User: The target is a Bacillaceae toxin of the type II toxin-antitoxin RelE/ParE family, and the binder is an antibody Fv.

Target: MAKKLFKLPFTQHVVHTQEVDDELSTITSKDSQNDFAEIIKDLDDFGTDMDFHRSKKQIKSLREGWWEIRVKQGGVYWRILFRKISRKKHPAEYGLVYMFRKKQNQITQKEWNKANKIAKREGWL

Starting binder: VH: EVKLLESGPGLVAPSESLSITCTISGFSDTEYTVSWIRQPPGKGLEWLGVILEHNFKYFNSLFKSRLSITRDNSKSQVFLEMDSLQTDDTAMYYCAKLNDDDVMLYWGQGTSVTVSS VL: EIVMTQSPKFMSTSIGDRVNITCKATQNIENSVTWYQQKPGQSPQALIFLATQRSTGVPARFTGSGSGTDFTLTINNVKSEDLADYFCLQNYNFRNTFGSGTKLEIK

Co-folded model of the target and the binder:
Amino acid sequence: MAKKLFKLPFTQHVVHTQEVDDELSTITSKDSQNDFAEIIKDLDDFGTDMDFHRSKKQIKSLREGWWEIRVKQGGVYWRILFRKISRKKHPAEYGLVYMFRKKQNQITQKEWNKANKIAKREGWL
Amino acid sequence: EVKLLESGPGLVAPSESLSITCTISGFSDTEYTVSWIRQPPGKGLEWLGVILEHNFKYFNSLFKSRLSITRDNSKSQVFLEMDSLQTDDTAMYYCAKLNDDDVMLYWGQGTSVTVSS
Amino acid sequence: EIVMTQSPKFMSTSIGDRVNITCKATQNIENSVTWYQQKPGQSPQALIFLATQRSTGVPARFTGSGSGTDFTLTINNVKSEDLADYFCLQNYNFRNTFGSGTKLEIK
Repeated sequence: MAKKLFKLPFTQHVVHTQEVDDELSTITSKDSQNDFAEIIKDLDDFGTDMDFHRSKKQIKSLREGWWEIRVKQGGVYWRILFRKISRKKHPAEYGLVYMFRKKQNQITQKEWNKANKIAKREGWL
Repeated sequence: EVKLLESGPGLVAPSESLSITCTISGFSDTEYTVSWIRQPPGKGLEWLGVILEHNFKYFNSLFKSRLSITRDNSKSQVFLEMDSLQTDDTAMYYCAKLNDDDVMLYWGQGTSVTVSS
Repeated sequence: EIVMTQSPKFMSTSIGDRVNITCKATQNIENSVTWYQQKPGQSPQALIFLATQRSTGVPARFTGSGSGTDFTLTINNVKSEDLADYFCLQNYNFRNTFGSGTKLEIK
């Protein structure tokens, strides 16, 4: 597996992992694609500024430096776990670590284990 | 060497539809971003839309729902479709591929489309 | 929508002169401006990206400056081959916008 990081075109402050890139490729409906692209762009533009994100409730702080993007579409609840990443050189400030379909009320231990493994691999813990 | 070539109908009657194919060669990645641009005779460049990796799409709002962009990765082709053509849609139509810095670095030579009775 | 207001529309200049072409965005777009050159009968070519970075092979007499809302393309020591139309583009968001263009003529 390559250690390559990815970014959505026309963004400068958000990168994502191969695992997130692969999962984004499974999103086929136009409305779902727009929802993901727009919230990633909002993160790129505004970071975790909760004054901006308050009304949409699509960005949430979690424990231990974890954050989530929340997307609901077609009765499916999606999550992207991300971290603020410290970079001495511009441009990226946020790393999207792991994307999944939420099947239960809480993020499962399996999902946390996967996210932590990926974040450790990238040096984002 | 990355090359792009637009192929279109040349002449189209008013109210009919336009279909242009952008064929890309000299490139091995399976994920790439293509923009479409047009230029009416003697006028400036007009951005029409983009298809991103993962087939995310965005269009110039002035064209509303007249535009469609699709891709066939097995053939390295991107397609532009435009409905309800009028004479002011007469232009040179270009496709361009982005590099990693979001620059339209690779352009086709363009294909001329004339909308006339 | 982000509008790019480009000026001047036309410029007539002499070999050796210095030329400034400006673009103003309707909102802060950081450094997300690319400048394109289009010679007669040719497709556009990228000159400057990220407001200030020269594309590979672009002569040093082409420079870009600015950030935020105000951007400038400067051509120093104009040469006959610089006869072209010049366009700025904002690529800050998914829906890009070109400036209206500047036609540069050489006396």

Where is the site?

Expert: It spans a loop around P9 and F10 and helical residues from D21 to K41. Numbering is sequential along each chain; binder residues are marked VH or VL, and unmarked residues are the target's. All structures and effects here come from a prediction model and may not reflect real binding. Each variant is compared with the template, the best design so far.

User: VH N55, in CDR-H2, only grazes Q33. Is VH N55Y a downgrade?

Expert: Yes, a large predicted downgrade, so the template stays. The model cannot place this variant reliably; perhaps the ring is too bulky here.

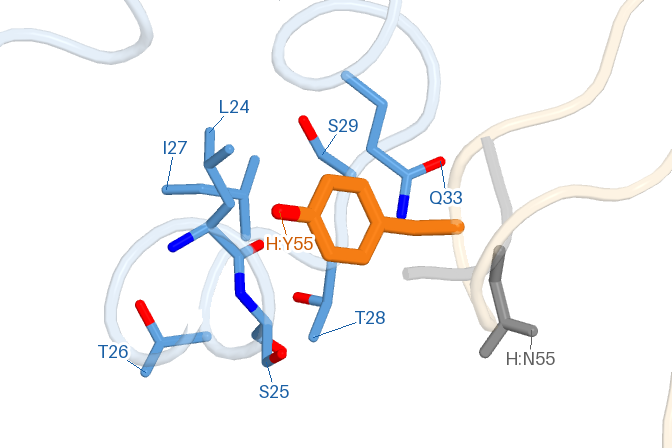
VH N55Y, overlaid on the earlier pose near L24 to S29 and Q33, with the old side chain gray, the new orange and target residues blue. Here and below, any dashes link polar atoms that lie close in one sampled model; the text goes by what most predictions agree on, which may be fewer bonds.

User: In CDR-H2, VH E53 rests against P9 and VH K57 brushes N34. What's the verdict on VH E53P with VH K57A?

Expert: Favorable: stronger predicted binding, and both enter the template. The proline makes no lasting contact, but VH A57 and VH N55 gain backbone hydrogen bonds with Q33, and VH F59 reaches K30. The pair may reshape the loop.

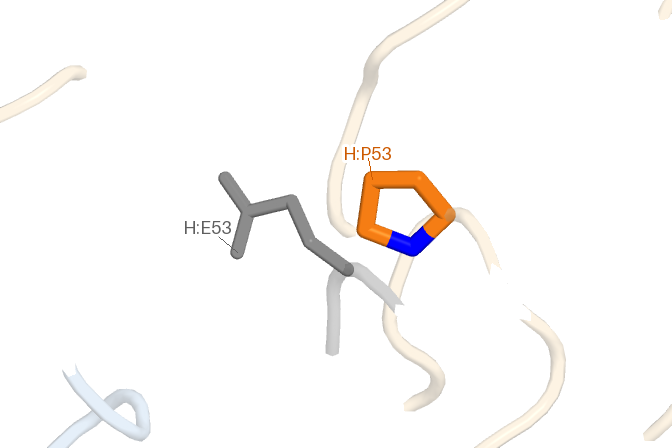
VH E53P, with the old binder overlaid on the new pose and no target residue close enough to draw.

User: VH E31 in CDR-H1 salt-bridges K4. In CDR-L3, VL Y92 meets Q12 and K41, and VL F94 meets F10, T11, A37 and K41. Tell me if VH E31R, VL Y92N and VL F94I compromise binding.

Expert: Yes, predicted binding suffers badly, and none is kept. The arginine trades K4 for D21 and F6, the asparagine retains only K41, and the isoleucine only F10. Any of these losses could contribute.

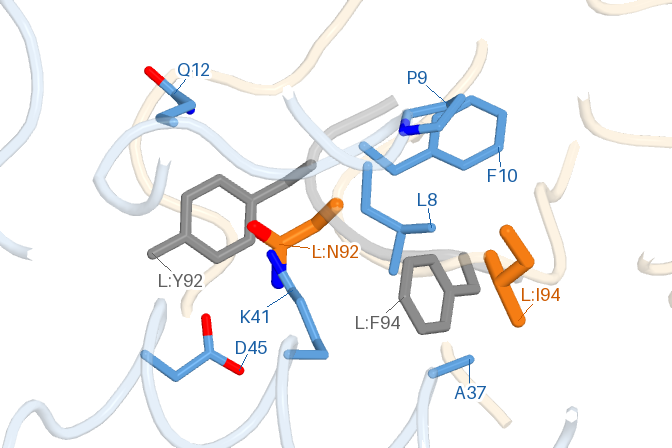
VL F94I and VL Y92N near F10, Q12, A37 and K41.

User: VH Y58 lies against P9 and A37. In CDR-L1, VL E30 hydrogen-bonds to H13 and VL S32 skims Q12. Would you expect VH Y58E, VL E30V and VL S32D to loosen the hold?

Expert: Yes, the modelled hold loosens sharply, leaving no dependable pose, so the template stands. A charge replacing a ring beside nonpolar residues is a plausible cause, though not an isolated one.

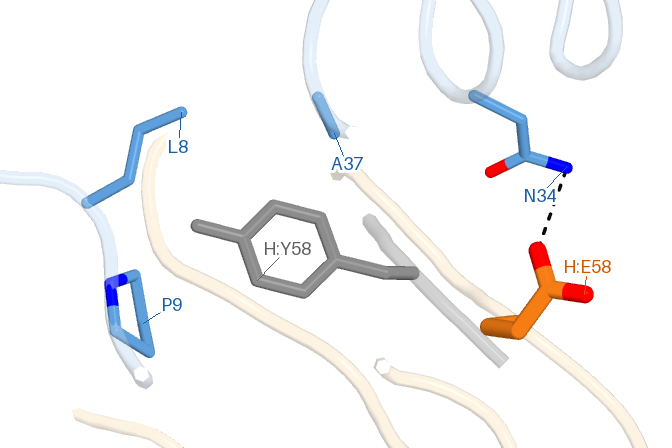
VH Y58E near L8, P9, N34 and A37.

User: VH F59 contacts K30, VL N91 contacts F10, and VL F94 still spans F10 to K41. Say whether VH F59D, VL N91Y and VL F94W raise binding.

Expert: They don't; predicted binding is flat and the template is unchanged. The aspartate hydrogen-bonds to N34 instead, both new rings touch F10, and the tryptophan keeps K41. Gains and losses may cancel.

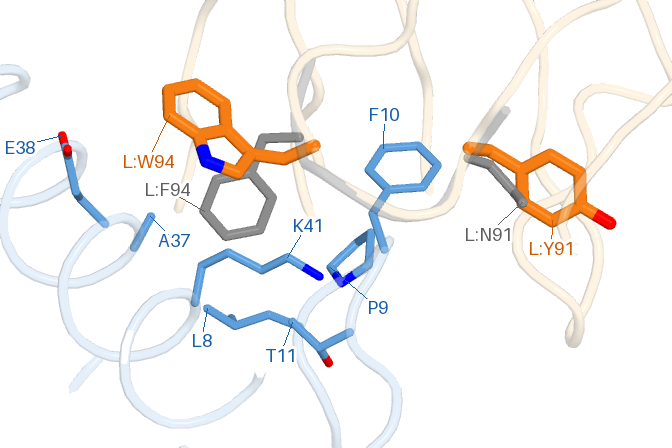
VL F94W and VL N91Y near F10, A37 and K41.

User: VL N96, in CDR-L3, sits against F10. Does VL N96P reduce the hold?

Expert: No, the predicted hold becomes firmer, and it joins the template. Proline keeps the F10 contact, while VH V50 and VH L98 gain P9. A rigid, nonpolar ring probably suits phenylalanine better than an amide does, despite lost hydrogen bonds to H13 and K41 elsewhere.

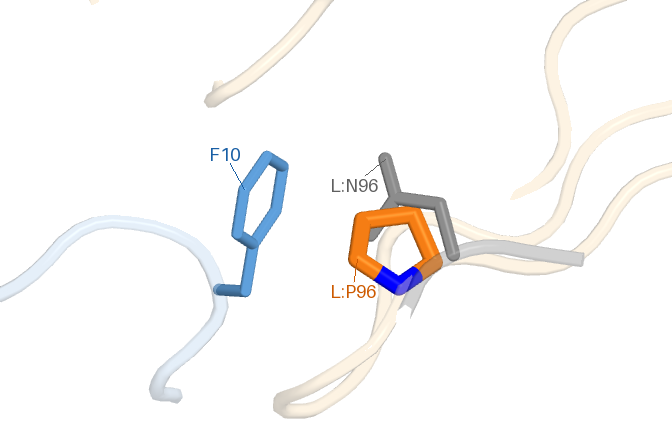
VL N96P beside F10.

User: VH H54 hydrogen-bonds to D21 and touches S25. VL S32 skims Q12, and VL N93 skims F10 and D45. Are VH H54N, VL S32H and VL N93S a downgrade?

Expert: No, a predicted upgrade, and all are carried forward. The asparagine bonds to both the side chain and backbone of D21, the histidine hydrogen-bonds to Q12, and the serine stays peripheral. Better polar pairing is the likely reason.

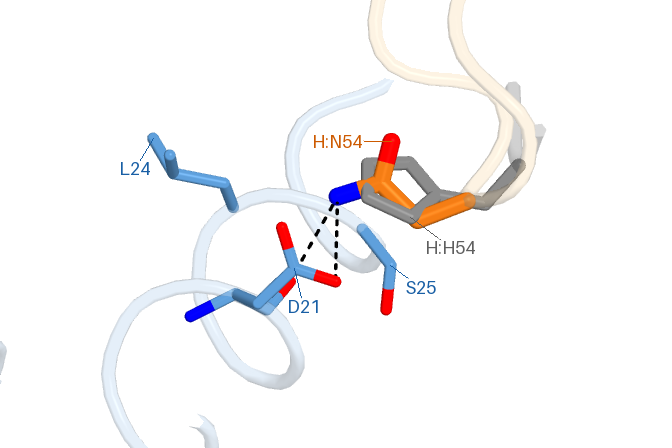
VH H54N near D21, L24 and S25.

User: VH F56 nestles among L8, L24, Q33, F36 and A37. VH D102, in CDR-H3, salt-bridges K7 and grips P9 and F10. VL F94 meets K41 and the F10 backbone. What's the verdict on VH F56R, VH D102E and VL F94L?

Expert: Unfavorable: much weaker predicted binding, so they are dropped. The glutamate preserves the aspartate's contacts, and the leucine shifts to P9. The arginine salt-bridges D21 but leaves most of the largely hydrophobic pocket, probably a poor exchange.

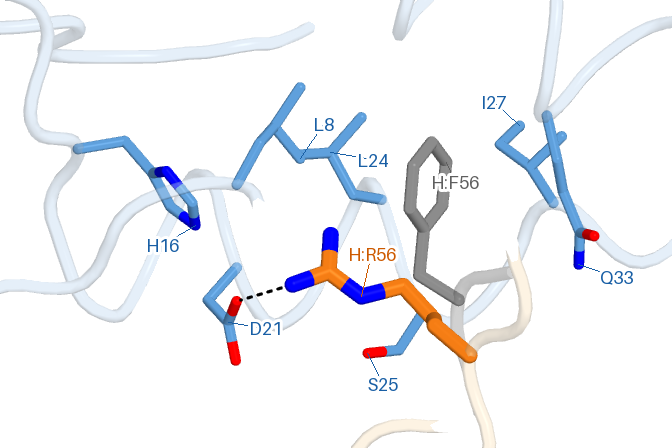
VH F56R near L8, D21, L24 and S25.

User: VL Y92 leans on Q12 and makes a backbone hydrogen bond with it. Tell me if VL Y92H compromises binding.

Expert: No, predicted binding is intact, though no better, so the template stays. Histidine makes the same contacts, suggesting that tyrosine's hydroxyl is dispensable.

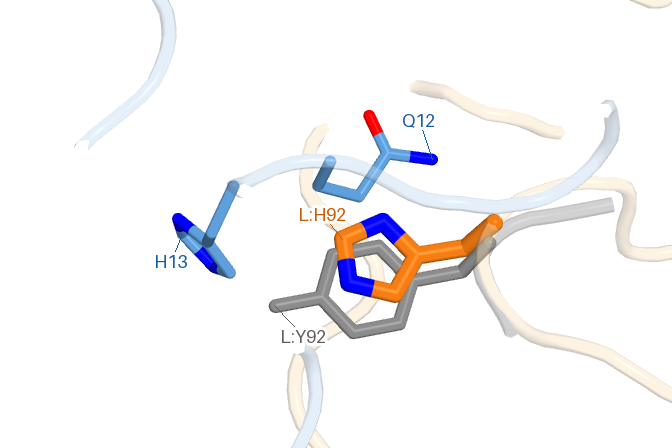
VL Y92H near Q12 and H13.

User: VH L52 touches P9, VH A57 grazes Q33, and VL F94 meets F10 and K41. Would VH L52A, VH A57P and VL F94T loosen the hold?

Expert: No, the modelled hold is unchanged, and so is the template. Alanine still reaches P9, proline settles against Q33, and threonine meets A37 and K41. Added contact around P9 may offset VH F56 losing F36 and A37.

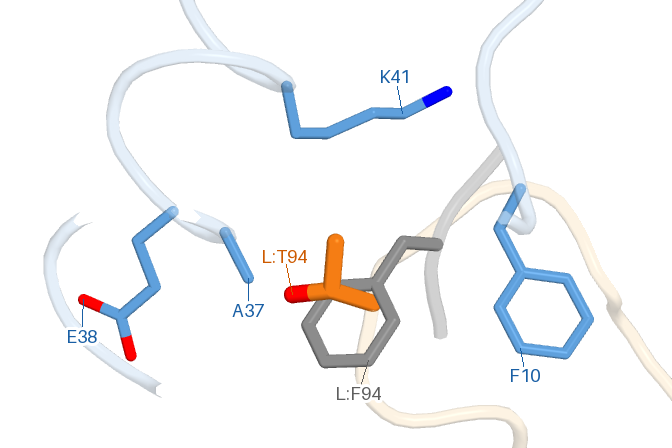
VL F94T near F10, A37, E38 and K41.

User: VH E31 pairs with K4, VH N54 bonds to D21, and VH A57 grazes Q33. Say whether VH E31Q, VH N54L and VH A57L raise binding.

Expert: They don't; they lower it greatly in the prediction and are discarded. Glutamine gives up the salt bridge and bonds to D21. VH L54 touches D21 but cannot hydrogen-bond through its side chain, and VH L57 makes little contact. Losing those polar pairings probably hurts.

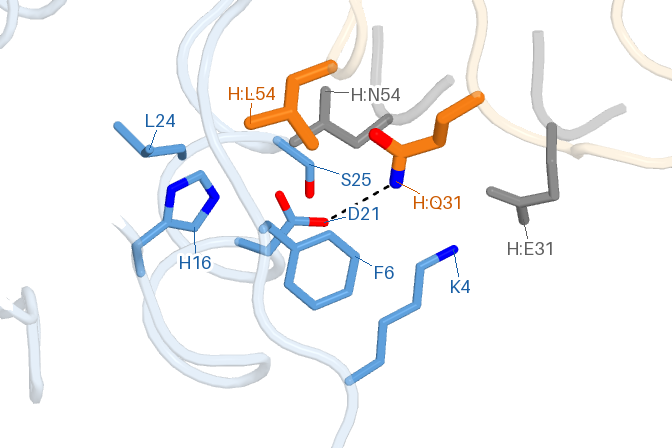
VH N54L and VH E31Q near K4, D21, L24 and S25.

User: VH T33, in CDR-H1, brushes P9. VL Y92 meets Q12, and VL F94 meets F10 and K41. Do VH T33S, VL Y92H and VL F94I reduce the hold?

Expert: No, the predicted hold is firmer, and this becomes the template. Serine stays marginal, histidine makes a backbone hydrogen bond with K41, and isoleucine fits against A37, E38 and K41. Since VL Y92H alone is neutral and VL F94I also appears in a much weaker variant, the benefit seems to depend on context.

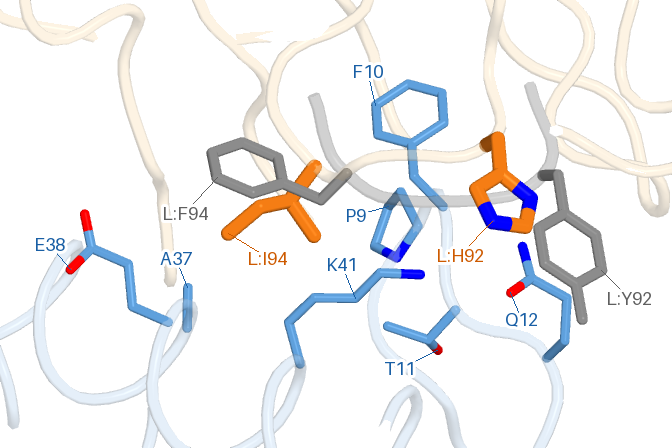
VL F94I and VL Y92H near Q12, A37, E38 and K41.

User: VH F56 occupies its pocket, now including I27. VH Y58 touches L8, N34 and A37 and bonds to the P9 backbone. VH F59 meets K30 and N34. Are VH F56R, VH Y58F and VH F59R a downgrade?

Expert: Yes, a large predicted downgrade; the template stays. VH R56 keeps only L24, VH F58 lacks the hydroxyl for the P9 bond, and VH R59 gains hydrogen bonds but puts positive charge beside K30. The emptied pocket is again a suspect.

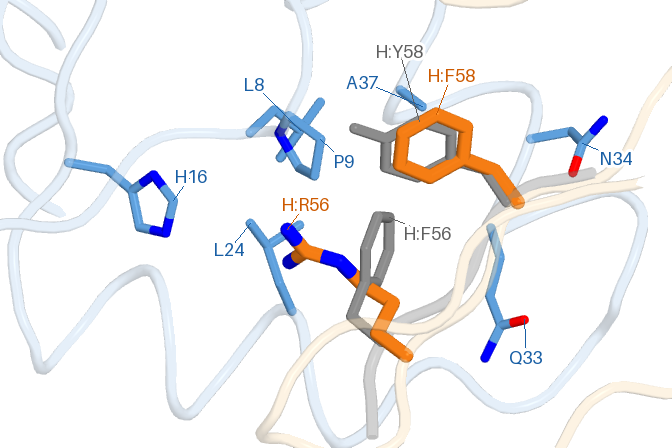
VH Y58F and VH F56R near L8, P9, L24 and A37.

User: VH L52 touches P9, VH N54 holds D21 and S25, and VH F59 meets K30 and N34. What's the verdict on VH L52V, VH N54S and VH F59W?

Expert: Unfavorable: weaker predicted binding, so none is adopted. Valine and tryptophan keep their partners, but serine loses S25 and the D21 backbone. Framework residue VH K64 also loses K30 and its salt bridge with D31. Either loss could explain the drop.

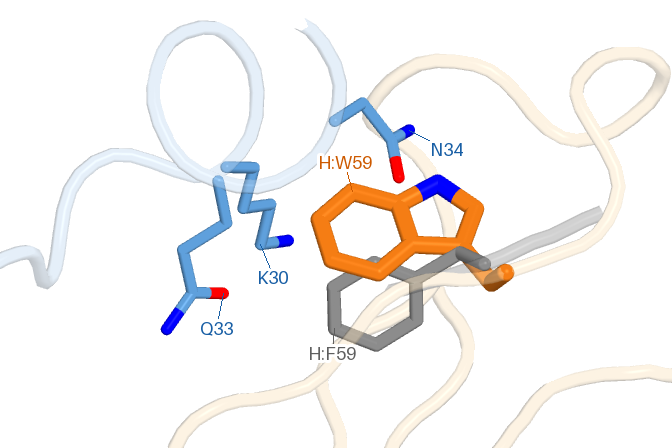
VH F59W near K30, Q33 and N34.

User: Which design is best overall?

Expert: The current template, predicted to bind far better than the start, with a confident interface. It carries T33S, E53P, H54N and K57A in VH, and S32H, Y92H, N93S, F94I and N96P in VL.

Final binder: VH: EVKLLESGPGLVAPSESLSITCTISGFSDTEYSVSWIRQPPGKGLEWLGVILPNNFAYFNSLFKSRLSITRDNSKSQVFLEMDSLQTDDTAMYYCAKLNDDDVMLYWGQGTSVTVSS VL: EIVMTQSPKFMSTSIGDRVNITCKATQNIENHVTWYQQKPGQSPQALIFLATQRSTGVPARFTGSGSGTDFTLTINNVKSEDLADYFCLQNHSIRPTFGSGTKLEIK

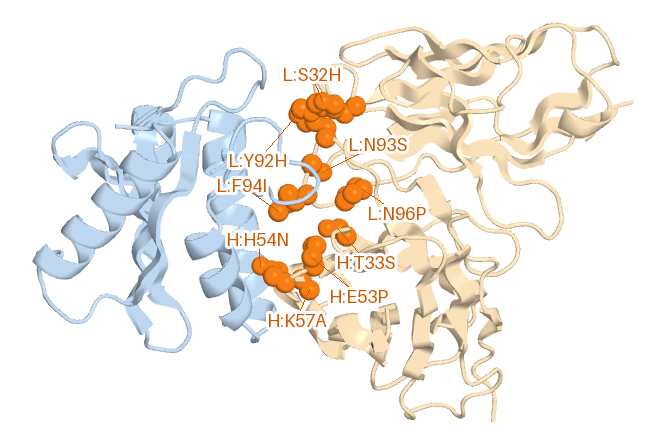
The final complex, target pale blue and binder pale orange, with side chains changed from the start as orange spheres.

User: What does this target want from a binder?

Expert: The predictions favor nonpolar cover for P9 and F10, including VH L98 and VL P96, the only replacement that helps when tested alone. They favor aromatic rings at VH F56, in the L8, L24 and F36 pocket, and VH Y58, beside P9 and A37. Around these sit polar partners: acidic VH E31 and VH D102 for K4 and K7, the VH N54 amide for D21, and VL H32 for Q12. VL positions 92 and 94, facing K41, tolerate several side chains.

The predictions disfavor tyrosine at VH 55. With less certainty, because these replacements come in groups, they also disfavor charge at VH 56 or 58, losing the acid at VH 31, and leucine or serine at VH 54.